A minibinder against a DUF3791 domain-containing protein

The starting design is a 69-residue minibinder that lays its first helix across a helical face of the target, a DUF3791 domain-containing protein from Prevotellaceae. All structures and binding outcomes here are computed, not measured.

Target sequence: MEKRHLEKLIRLPLDELKLAFAASCVEGIARKTGKHYSEVYERMSKVGAIENYILKNYDTLHTESNEYVLEDVEEYIQNRERSATC

Starting binder: MPKLFLKLEAIRLRMRIGEKLYRRMPNGSPEDIRLMTKVIGRVRYLLSINAPDEEFRKAIAEAKRILAQ

On the binder's first helix, Leu4, Phe5, Lys7, Leu8 and Ile11 cover a largely nonpolar patch that includes target Leu19, Ala20, Ala23, Tyr41 and Ile50. Binder Arg12 and Arg16 meet target Glu27, while binder Arg14 and, from the second helix, Arg44 form salt bridges with target Glu16.

The first step, Phe5→Met, replaces a binder ring that rests against target Tyr41. The variant is predicted to bind less strongly than the starting design. It cannot be placed on the target with confidence, but a flexible chain may be a poor substitute for contact between two rings.

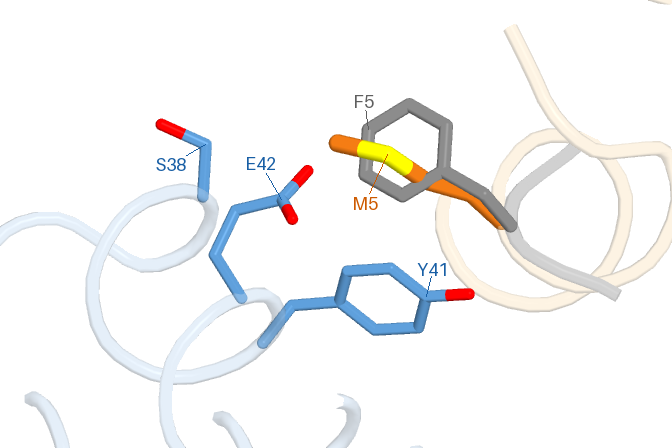
Phe5→Met beside target Ser38, Tyr41 and Glu42, with the old side chain in gray, the new one in orange and target residues in blue. The close-ups each come from a single predicted structure, whose polar contacts are dashed; the text follows the consensus of the predictions, so the two can differ.

Consider Phe5→Asn, which offers target Tyr41 a small amide instead of the ring. It hurts predicted binding. The placement is again uncertain, and lost nonpolar surface is a plausible cause.

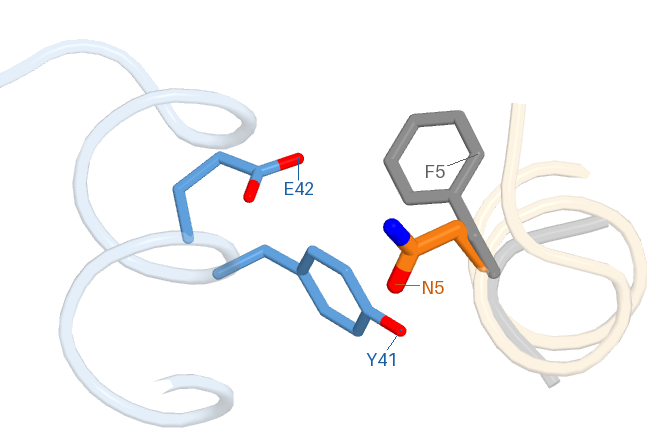
Phe5→Asn, laid onto the earlier pose, with target Tyr41 and Glu42.

Met25→Asn alters a binder loop residue that has no lasting contact with the target. Put simply, the binder is predicted to stick far more tightly, and it becomes the running best. Asn25 makes no lasting contact either, so the interface does not explain the gain. An effect on loop shape is possible.

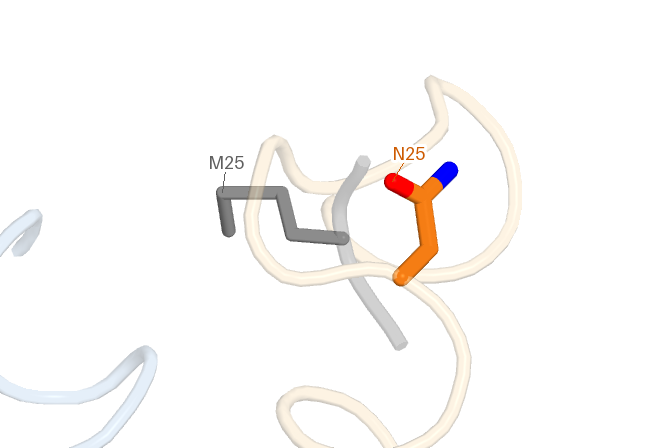
Met25→Asn, with the old binder laid onto the new pose and no target residue close enough to draw.

Gly28→Pro/Asp32→Asn changes the binder's loop and second helix, at positions that do not steadily touch the target. For this variant, computed binding is far worse. The new residues also stay clear of the target. Proline may strain the loop, but the two substitutions cannot be judged separately.

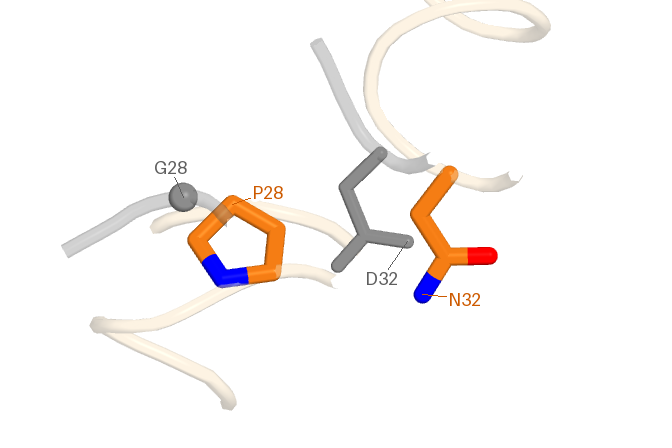
Gly28→Pro/Asp32→Asn, with the old binder laid onto the new pose and no target residue nearby.

Leu8→Glu replaces a binder side chain nestled among target Leu19, Ala23, Tyr41 and Ile50. The variant is expected to bind far less strongly than the running best. No reliable placement emerges, probably because a carboxylate is costly to bury in so nonpolar a patch.

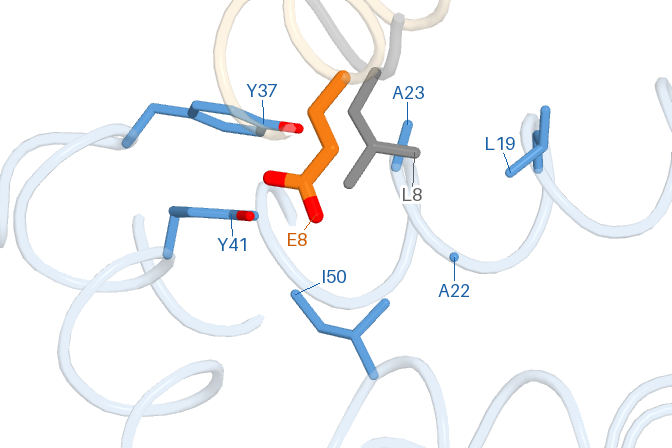
Leu8→Glu, laid onto the earlier pose, with target residues including Leu19, Ala23, Tyr41 and Ile50.

Take Arg44→Glu, on the binder's second helix, where the arginine pairs with target Glu16, touches target Pro13 and hydrogen-bonds to the backbone of target Arg11. It weakens modelled binding. Glu44 touches target Leu12 but brings its negative charge near target Glu16, and the binder shifts, losing its Arg14 salt bridge too. Repulsion in place of attraction is the likely reason.

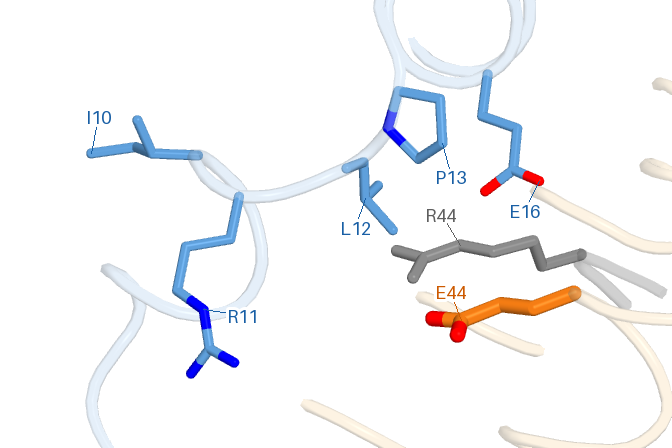
Arg44→Glu with target Ile10, Arg11, Leu12, Pro13 and Glu16.

Gly28→Phe adds a large ring at the binder's loop glycine, which lies off the interface. In short, the predicted hold is far looser. The ring finds no steady partner on the target, the binder moves, and its Leu47 leaves target Glu16. Both variants lacking Gly28 fare badly, suggesting that the loop needs glycine's backbone freedom.

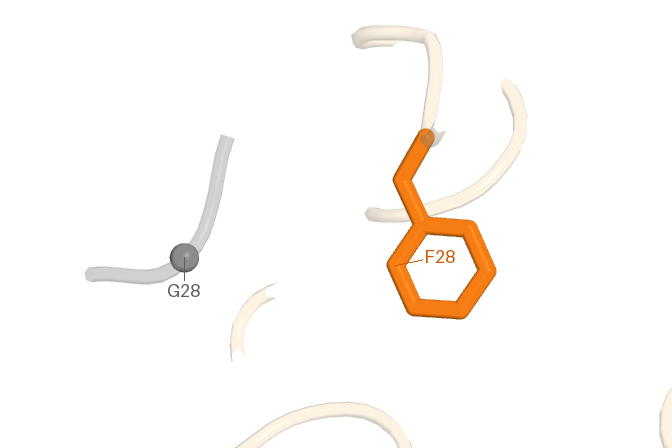
Gly28→Phe, with the old binder laid onto the new pose and no target residue in range.

Leu8→Ile/Arg12→Ile changes two first-helix residues: the leucine in the nonpolar patch, and an arginine that lies against target Tyr37 and pairs with target Glu27. For this variant, the interface is predicted to bind better, and both substitutions are carried forward. In a shifted pose, Ile8 touches target Ala23 and Tyr41, while Ile12 meets target Ala23, Val26, Glu27 and Tyr37. Binder Glu9 gains a hydrogen bond to target Tyr37, and binder Ile11 reaches target Ala23. These contacts may outweigh the salt bridges lost at binder positions 12 and 14.

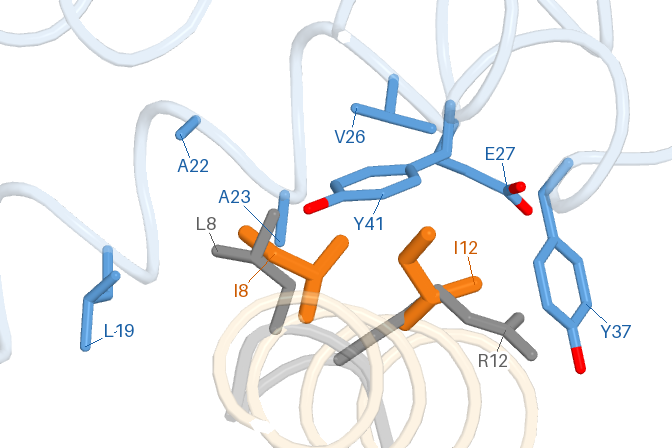
Leu8→Ile/Arg12→Ile with target residues including Ala23, Val26, Glu27, Tyr37 and Tyr41.

Ile12→Arg restores the binder's arginine where isoleucine touches target Ala23, Val26, Glu27 and Tyr37, leaving Ile8 in place. By prediction, the variant binds far less strongly than the running best. The salt bridge to target Glu27 returns, but the pose shifts, and both the contact with target Val26 and binder Glu9's hydrogen bond disappear. This points to nonpolar packing at position 12 as the source of the previous gain.

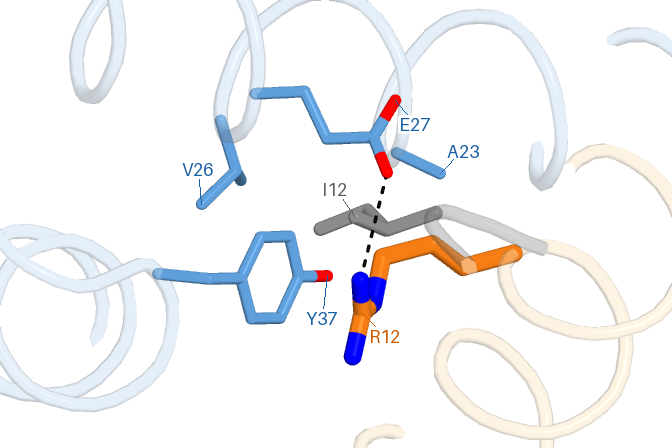
Ile12→Arg with target Ala23, Val26, Glu27 and Tyr37.

Turn to Ser48→Arg, where the binder's second helix makes a backbone hydrogen bond with target Glu16. It leaves predicted binding about the same and is not kept. The arginine only grazes that glutamate, apparently too little for the opposite charges to help.

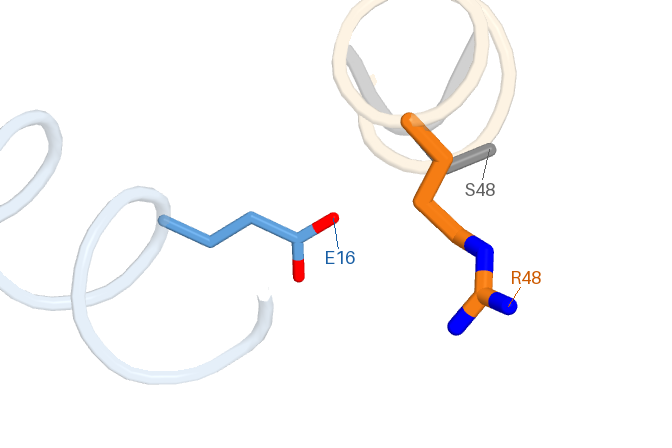
Ser48→Arg with target Glu16.

Phe5→His exchanges a binder ring that now contacts target Tyr37, Ser38 and Tyr41. Put plainly, the binder is expected to stick less tightly. Histidine keeps only the Tyr41 contact. Together with methionine and asparagine, it suggests that this site prefers a large, nonpolar ring.

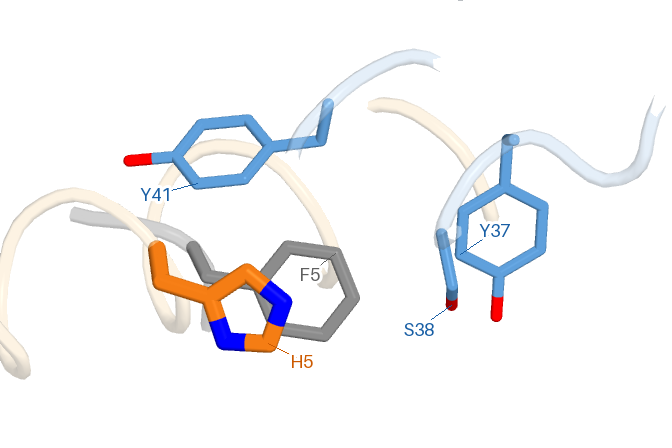
Phe5→His with target Tyr37, Ser38 and Tyr41.

Glu9→Arg reverses the charge of a first-helix residue that leans on target Tyr37 and hydrogen-bonds to it. For this variant, the modelled interface binds worse. Arginine keeps both interactions, but binder Phe5 loses touch with the same tyrosine, so the cost may lie in disturbing a neighbor.

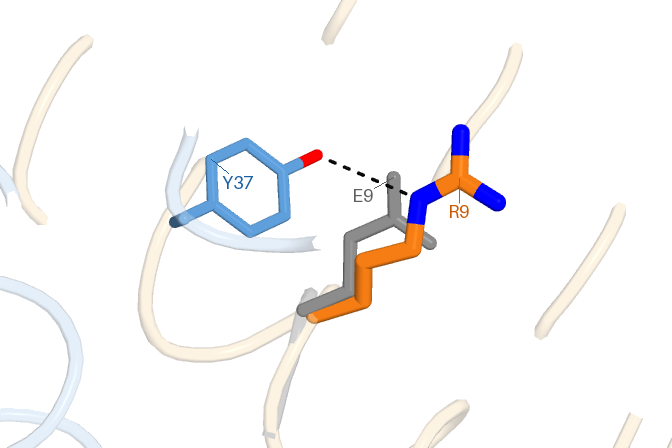
Glu9→Arg with target Tyr37.

Ile12→Leu moves the branch point of the binder side chain that meets target Ala23, Val26, Glu27 and Tyr37. The variant is predicted to bind about as strongly as the running best, which keeps Ile12. Leucine holds all of those contacts except Ala23, so nonpolar character seems to matter more than exact shape.

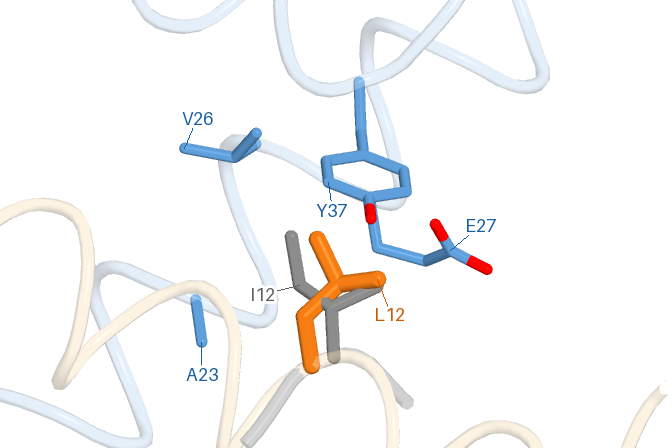
Ile12→Leu with target Ala23, Val26, Glu27 and Tyr37.

Now consider Met15→Asn, which shortens a first-helix side chain lying against target Ala23 and Glu27. It helps predicted binding and joins the running best. Asn15 has no persistent target contact, and binder Arg16 loses its packing against target Glu27 while retaining the salt bridge. These losses do not explain the improvement.

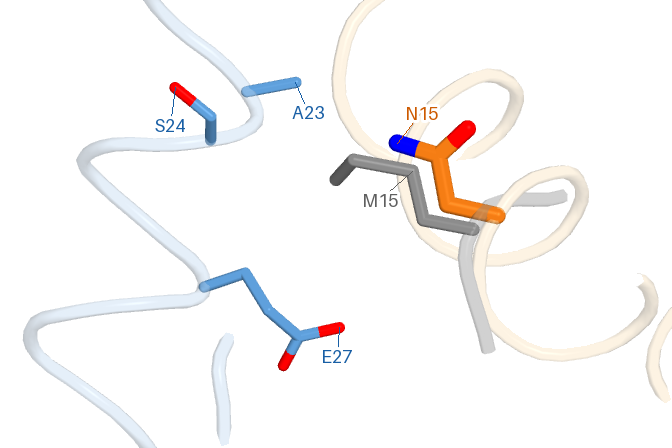
Met15→Asn with target Ala23, Ser24 and Glu27.

Arg16→Tyr removes a binder arginine that pairs with target Glu27, touches target Tyr37 and sits near the like charge of target Arg31. In brief, the computed hold is looser. The tyrosine lies against target Glu27 and Tyr37, and binder Asn15 gains a hydrogen bond to that glutamate, but these apparently do not repay the lost salt bridge.

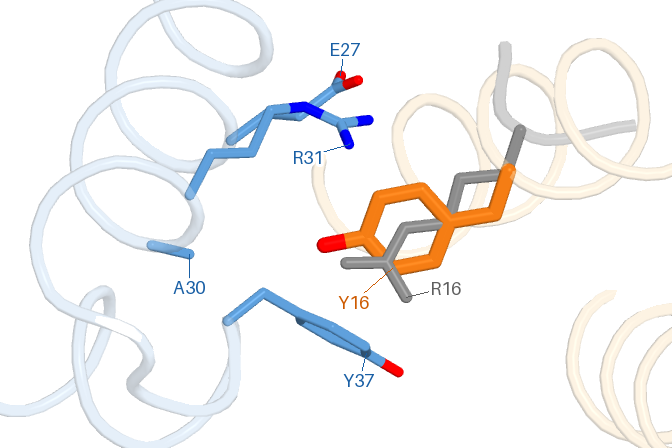
Arg16→Tyr with target Glu27, Ala30, Arg31 and Tyr37.

Ile11→Asp changes the first-helix residue that covers target Leu19, Ala20 and Ala23. For this variant, predicted binding is worse. Aspartate reaches only Ala23, and other contacts rearrange, with binder Leu4 leaving target Glu51 and binder Ile8 trading target Ile50 for Val26. A short, charged group probably suits this nonpolar surface poorly.

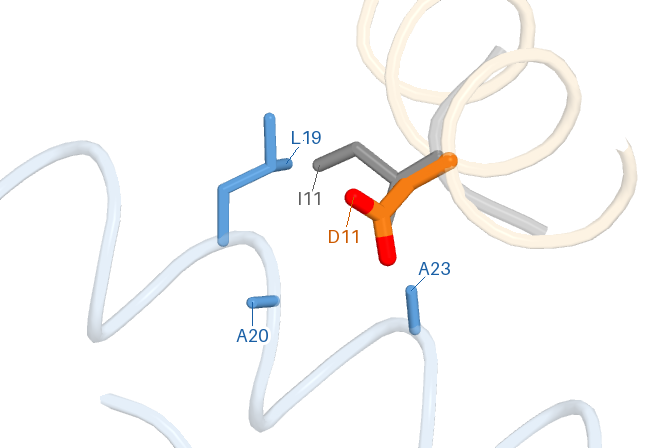
Ile11→Asp with target Leu19, Ala20 and Ala23.

The best design overall carries Leu8→Ile/Arg12→Ile/Met15→Asn/Met25→Asn. It is predicted to bind far better than the start, with a confidently modelled interface.

Final binder: MPKLFLKIEAIILRNRIGEKLYRRNPNGSPEDIRLMTKVIGRVRYLLSINAPDEEFRKAIAEAKRILAQ

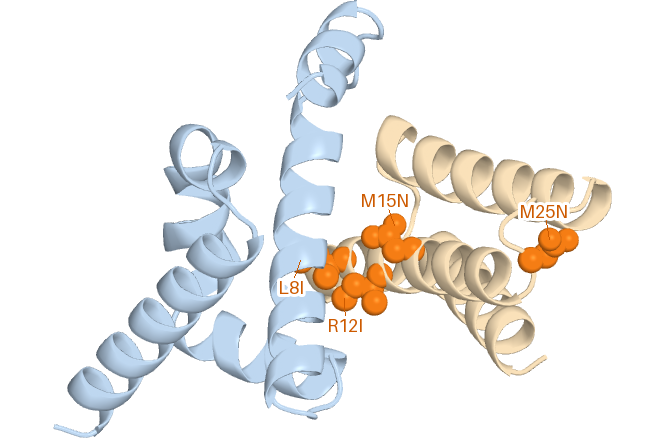
The final complex, with the target in pale blue, the binder in pale orange and the side chains that differ from the start as orange spheres.

Against this target, the predictions favor a nonpolar stripe along the binder's first helix: phenylalanine at 5 against target Tyr37 and Tyr41, aliphatic residues at 8 and 11 around target Ala23, and isoleucine or leucine at 12 reaching target Val26. Around the stripe they favor matched polar partners, with binder Glu9 at target Tyr37, binder Arg16 at target Glu27 and binder Arg44 at target Glu16. They also favor asparagine at binder positions 15 and 25 and glycine at 28, for reasons that direct contacts do not reveal. They disfavor charged residues at 8, 11 or 12, smaller or more polar residues at 5, reversed charges at 9 or 44, and giving up the salt bridge at 16.